# Reading the interface between a minibinder and a Haloglomus N-acetyltransferase

The starting design is a helical minibinder of 69 residues that rests its second and third helices against the C-terminal region of its target, an N-acetyltransferase from Haloglomus.

Starting design: SEEEYYERLYAAAKEAAEERDDLDEEDIEERVEAFLKAIMRIVPNLDDERFERYLAKVGKHFLRWLEDN

Target, possibly one domain of the protein: MPGPVFLETERLELRTVEEEDADLVQEGRMNPEIRRYITSFRAPRSHAAVAEEVPADDGVHLFVVPRAGEHGGRSVGRAALDHVDETDGWANISFWLFPEAQGSGYATEAAAHLVAFGFRERGLRRITANAVAPNEGSIAVLGRLGFTHEGTQREKTMVDGEYVDLELYGLLRREWPGVDAVLDID

Structure prediction before any mutation:
Amino acid sequence: MPGPVFLETERLELRTVEEEDADLVQEGRMNPEIRRYITSFRAPRSHAAVAEEVPADDGVHLFVVPRAGEHGGRSVGRAALDHVDETDGWANISFWLFPEAQGSGYATEAAAHLVAFGFRERGLRRITANAVAPNEGSIAVLGRLGFTHEGTQREKTMVDGEYVDLELYGLLRREWPGVDAVLDID
Amino acid sequence: SEEEYYERLYAAAKEAAEERDDLDEEDIEERVEAFLKAIMRIVPNLDDERFERYLAKVGKHFLRWLEDN
């Protein structure tokens, strides 16, 4: 079971990753549909190696837990701020959901609240993100959050047997209109 | 058009904040401009129906944004 609630959204609890959650962390890393777009998940890790990294020492790492419905009370994915640069005030955001939980706007909702947390409480001035070009879902989320496309690393990684581009994005604190302003676009 | 959307969003946000007695007009206009720079990153290409629904809410979004900025 994920740890205590760290952030609350309309439909989600974003819960800490605790030492006893190594199996949940491993489950995400081992899912072929998730690692398809996350190249760091493609190196297998032993349970012991995963357990040593849980909880993580750096950044903010949260389980995405819907309050109700089909997936209520269960982690359906992760959202994180990592690669924190405390000197220059920036971090990277990443997120993923299990395929069965996609399509309900959970990633956008979780990421919006984590972005707001990063700017408001961690004092960040800039948040970065990246997505492989075929990952249309993540790119759409970043667009809804107001991220700016900042560049393309051509043919940086392989997906489904083909080399694909890695798209790079950034968001400045002054460009952030607030969670509700973003989520009410629908 | 994007210009029409901007002008209407600007007016709605400014009107919402004019009830505030802790900001003068110059301060309000500067802050509306900053907020609209952020909003115009995510509202372009809304159709008219979705834009009208968003427009009805933008005043409260601006007031909320002012709490953080």

The binder's Phe35, Ala38, Ile39 and Trp65 gather around target Pro177, while its Ile42, Leu46 and Tyr54 meet target Ile185. Salt bridges join binder Arg41, Arg64 and Asp68 to target Glu175, Asp180 and Arg120, respectively.

All structures and outcomes here are computed, and none has been checked by experiment. Each trial makes substitutions in the incumbent, the best binder so far, and is judged against it.

## 1. Arg41Glu and Asp68Asn

What happens when Arg41Glu reverses one charge and Asp68Asn removes another? The variant scores far below the starting design, which stays the incumbent.

Arg41 had paired with target Glu175 and hydrogen-bonded to Thr148 and the Gly146 backbone, while Asp68 had paired with target Arg120. The variant cannot be placed reliably, so its contacts are unknown. Lost salt bridges and repulsion from Glu175 are plausible causes.

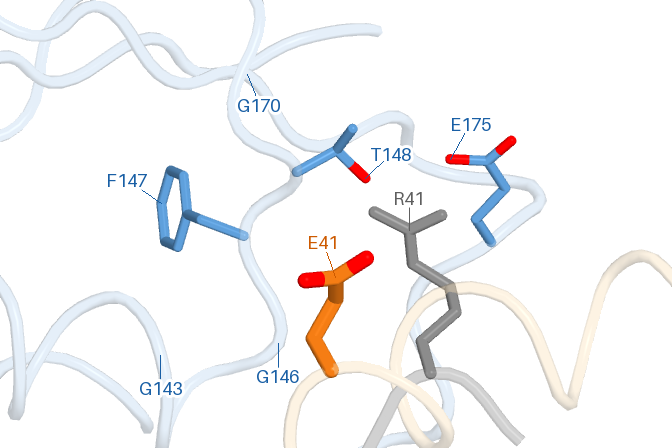
Arg41Glu, with the old side chain gray, the new one orange, and target residues including Gly146, Thr148 and Glu175 blue. Here and below, any dashes link polar atoms that lie close in one sampled model; the text follows the consensus of the predictions, so the two can differ.

## 2. His61Asn and Leu63Asn

How does helix 3 respond to His61Asn and Leu63Asn? The pair is expected to enhance affinity and is carried forward.

Like the histidine, Asn61 touches target Asp180 and Ala181 and hydrogen-bonds to Asp184, though it no longer packs against that aspartate. Position 63 has no lasting target contact in either form. A compact polar side chain may suit this acidic patch, but either substitution could be responsible.

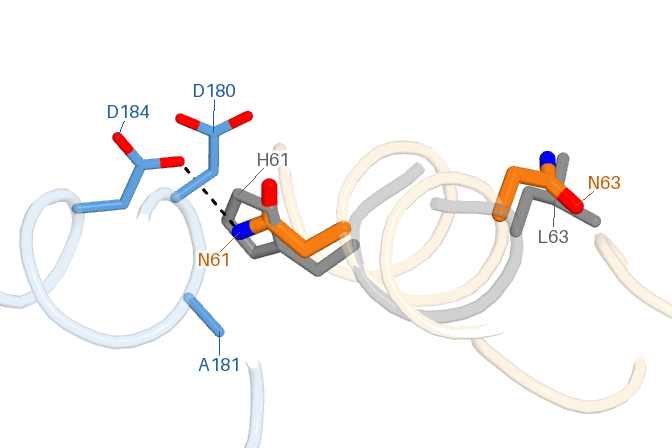
His61Asn and Leu63Asn, with target Asp180, Ala181 and Asp184.

## 3. Leu36Ala and Arg64Lys

What comes of combining Leu36Ala with Arg64Lys? The result scores above the incumbent and replaces it.

Lys64 preserves the arginine's packing and salt bridge with target Asp180, and position 36 stays out of the interface. Elsewhere, binder Ile42 gains contact with target Ala181 and Lys57 bonds to the target's Asp184 backbone, while Arg50 loses a salt bridge to target Asp186. A small resettling of the binder may explain the gain.

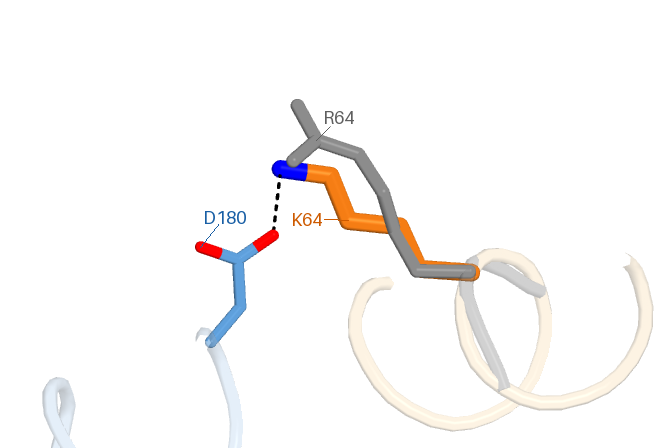
Arg64Lys beside target Asp180.

## 4. Leu46Pro and Lys64Tyr

Do Leu46Pro, in the loop, and Lys64Tyr help or hurt? They are expected to hurt greatly and are dropped.

Pro46 gives up the leucine's contact with target Ile185. Tyr64 still lies against target Asp180 but has no charge to pair with it, and binder Lys57 loses its backbone hydrogen bond to target Asp184. Both the nonpolar and the polar losses probably matter.

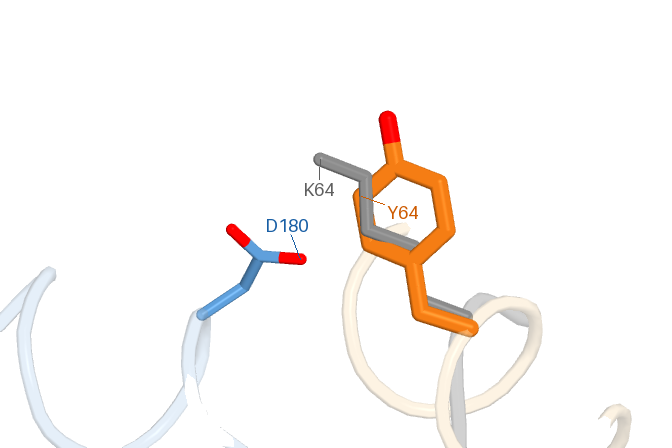
Lys64Tyr beside target Asp180.

## 5. Ile39His and Arg50His

How do two histidines, from Ile39His and Arg50His, fare? They are computed to be strongly unfavorable, so the incumbent stands.

Ile39 had rested on target Pro177, whereas Arg50 only grazed target Ile185 and Asp186. No trustworthy binding arrangement emerges for the variant. A polar ring may fit poorly against the proline, although the charge lost at position 50 could also contribute.

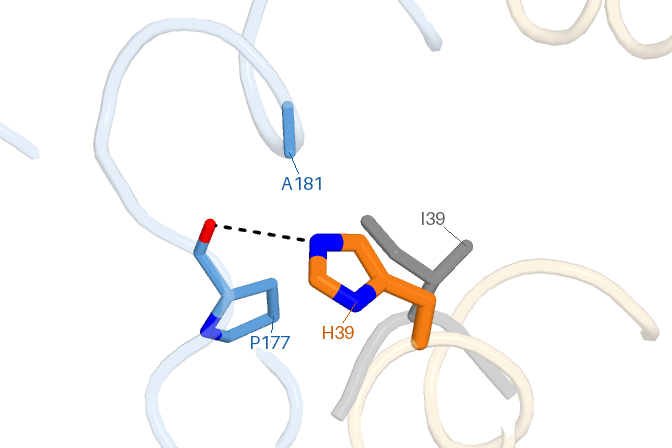
Ile39His, with target Pro177 and Ala181.

## 6. Ile42Val and Arg50Glu

What is the effect of Ile42Val with Arg50Glu? This combination is expected to reduce affinity sharply and is set aside.

Ile42 spans target Ala181, Val182 and Ile185, but valine, one carbon smaller, reaches only Ile185. Glu50 loses the arginine's glancing contacts and adds negative charge near the target's acidic tail. Thinner packing and repulsion are both reasonable explanations.

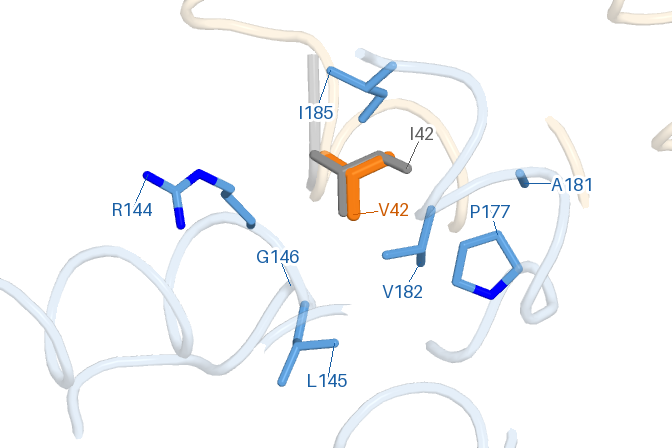
Ile42Val among target residues including Ala181, Val182 and Ile185.

## 7. Arg41His and Asn61Met

Where do Arg41His and Asn61Met leave the design? It scores far below the incumbent, and neither is kept.

His41 touches target Glu175 without the salt bridge or the hydrogen bonds to Gly146 and Thr148. Met61 lies against target Ala181 and Asp184 but loses the hydrogen bond to the latter. Binder Arg50 gains contact with target Asp186, while the binder's Arg53 and Lys60 lose salt bridges to target Asp186 and Asp184. Packing seems a poor replacement for these polar links.

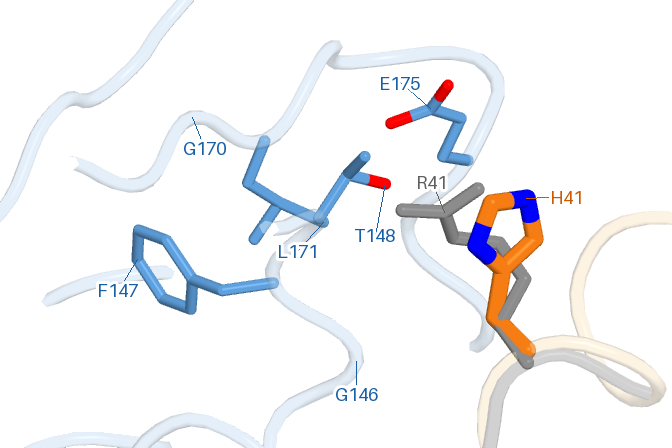
Arg41His near target Gly146, Thr148 and Glu175.

## 8. Phe35Ile and Ala38Lys

How does helix 2 take Phe35Ile and Ala38Lys? Together they are computed to be highly unfavorable and are discarded.

Ile35 loses the phenylalanine's faint contact with target Pro177, while Lys38 meets target Glu175 and Pro177 as alanine did. Other contacts shift: Pro177 exchanges binder Ile39 for Ile42, Tyr54 stops packing against target Ala181, and binder Arg50 gains a salt bridge as Lys60 loses one. The long lysine may crowd a close-fitting spot.

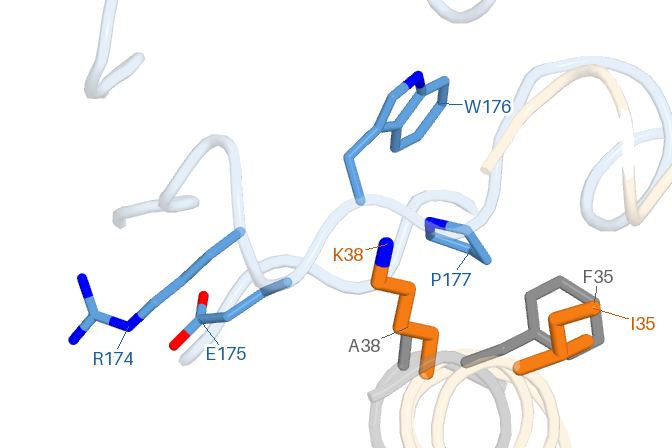
Ala38Lys and Phe35Ile, with target Arg174, Glu175, Trp176 and Pro177.

## 9. Ile39Ala and Tyr54Phe

What if Ile39Ala and Tyr54Phe trim two side chains? The pair is expected to reduce affinity, and the incumbent remains.

Ala39 only brushes target Pro177, which binder Ile42 now contacts. Phe54 retains target Ala181 and Ile185 but loses Asp184 and, lacking a hydroxyl, the hydrogen bond to Ala181's backbone. Binder Lys57 trades its backbone bond with target Asp184 for a salt bridge. The missing hydroxyl may be the cost, or alanine may be too small.

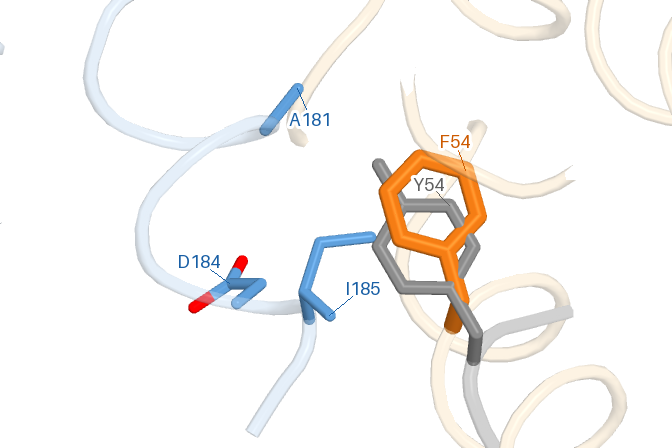
Tyr54Phe, with target Ala181, Asp184 and Ile185.

## 10. Ile39Phe and Asp68Tyr

What do the aromatic rings of Ile39Phe and Asp68Tyr bring? They are expected to hurt severely and are not retained.

The original residues contacted target Pro177 and Arg120, respectively, but the variant's placement is too uncertain to describe. As in trials 5 and 1, a ring at position 39 or a lost charge at 68 could be responsible. Neither is tested alone.

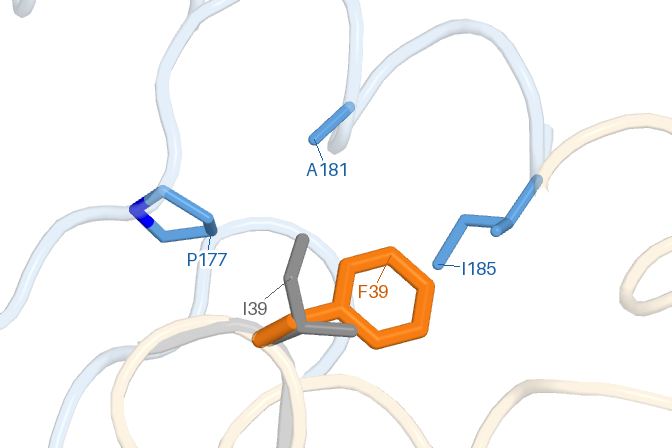
Ile39Phe, with target Pro177, Ala181 and Ile185.

## 11. Ile42Phe and Trp65Tyr

Which way do Ile42Phe and Trp65Tyr move the prediction? The variant scores far below the incumbent and goes no further.

Phe42 keeps target Val182 and Ile185, loses Ala181, and reaches Arg144, Leu145, Gly146 and Pro177. Tyr65 stays on Pro177 but lacks the tryptophan's hydrogen bond to the backbone of target Trp176. Binder Phe35 and Val43 gain packing, while Lys57 loses its backbone bond to target Asp184. Broader contact need not mean a better fit, and here it may reflect crowding.

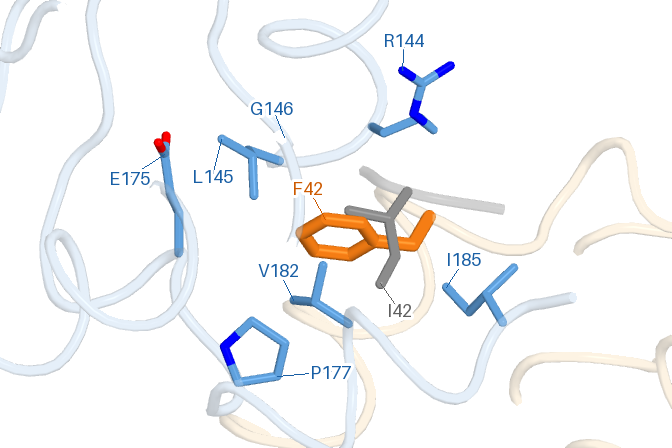
Ile42Phe among target residues including Leu145, Pro177, Val182 and Ile185.

## 12. Glu19Lys and Asn45Glu

What follows from altering charges with Glu19Lys and Asn45Glu? Predicted affinity is essentially unchanged, so the incumbent stays.

Position 19 in helix 1 and position 45 in the loop make no persistent target contact before or after, which probably explains the indifference.

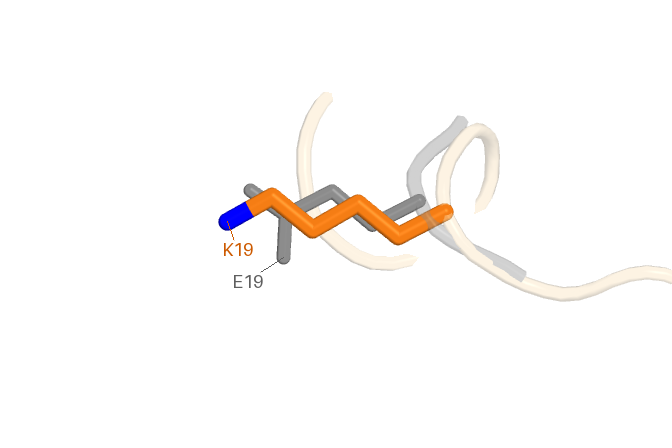
Glu19Lys, with no target residue near enough to draw.

## 13. Arg31Lys and Ile39Val

How do the conservative substitutions Arg31Lys and Ile39Val turn out? They are computed to be favorable, giving a new incumbent.

Position 31 in helix 2 remains outside the interface. Val39 touches target Pro177 more lightly than isoleucine did, and binder Val43 gains contact with target Ile185. The smaller branched residue may let the nearby loop settle, although a contribution from Lys31 cannot be excluded.

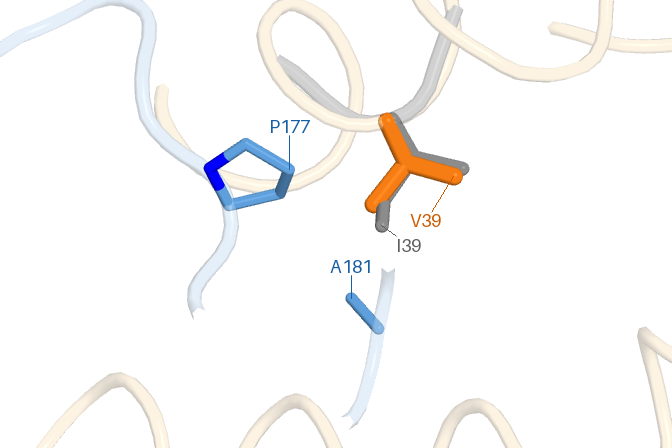
Ile39Val, with target Pro177 and Ala181.

## 14. Lys57Arg and Lys60Ser

What does replacing two helix 3 lysines through Lys57Arg and Lys60Ser do? The design scores about level with the incumbent, which is retained.

Arg57 still lies against target Asp184 and forms a salt bridge in place of the backbone hydrogen bond. Ser60 surrenders the lysine's salt bridge to that same aspartate, so the gains and losses may cancel.

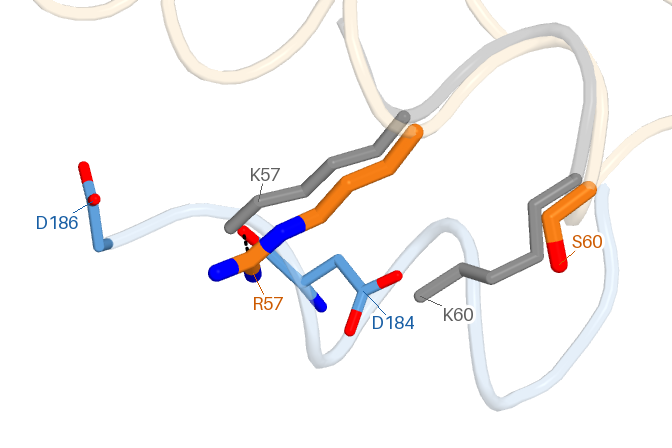
Lys57Arg and Lys60Ser, with target Asp184 and Asp186.

## 15. Asp27Glu and Ile28Lys

What is the result of Asp27Glu and Ile28Lys in helix 2? They are computed to be roughly neutral and are not adopted.

Neither the old nor the new side chains engage the target steadily, which is consistent with that outcome.

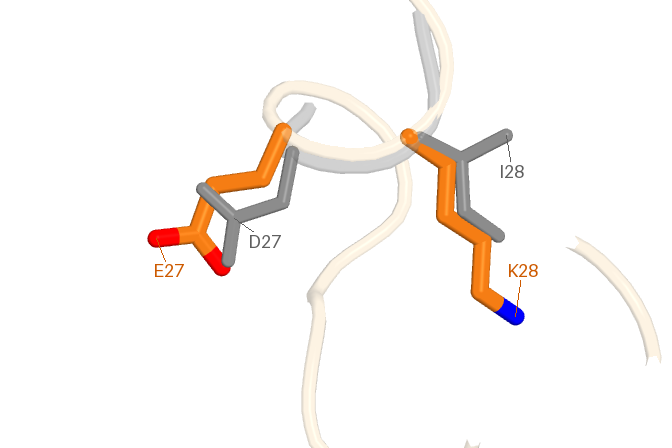
Asp27Glu and Ile28Lys, with no target residue close enough to show.

## What this target wants

The best design comes from trial 13 and scores far above the start. It carries Arg31Lys, Leu36Ala, Ile39Val, His61Asn, Leu63Asn and Arg64Lys, and its interface is predicted with confidence.

Final design: SEEEYYERLYAAAKEAAEERDDLDEEDIEEKVEAFAKAVMRIVPNLDDERFERYLAKVGKNFNKWLEDN

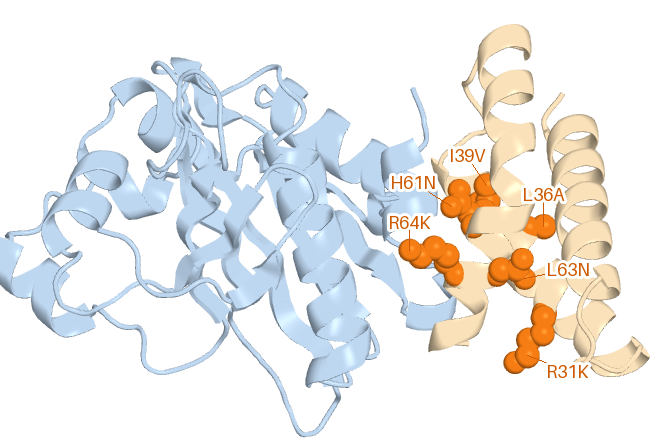
The final complex, with the target pale blue, the binder pale orange and side chains that differ from the start as orange spheres.

The predictions favor closely fitted packing over target Pro177, Ala181, Val182 and Ile185. On the binder, that means a small Ala38, a modest branched residue at 39, and aliphatic Ile42, Val43 and Leu46. Tyr54 and Trp65 add rings that also hydrogen-bond to the target backbone, at Ala181 and Trp176.

Around this patch they favor complementary polar groups. Binder Arg41 links target Gly146, Thr148 and Glu175, Asn61 bonds to target Asp184, and Asp68 pairs with target Arg120. The binder's basic Arg50, Arg53, Lys57, Lys60 and Lys64 line the target's Asp180, Asp184 and Asp186.

Because substitutions come in pairs, warnings about single positions remain inferences. The predictions lean against rings at binder position 39, a long side chain at 38, resizing Ile42, proline at 46 and an acid at 50. They also favor keeping the hydrogen bonds at 54, 61 and 65 and the charges at 41, 64 and 68.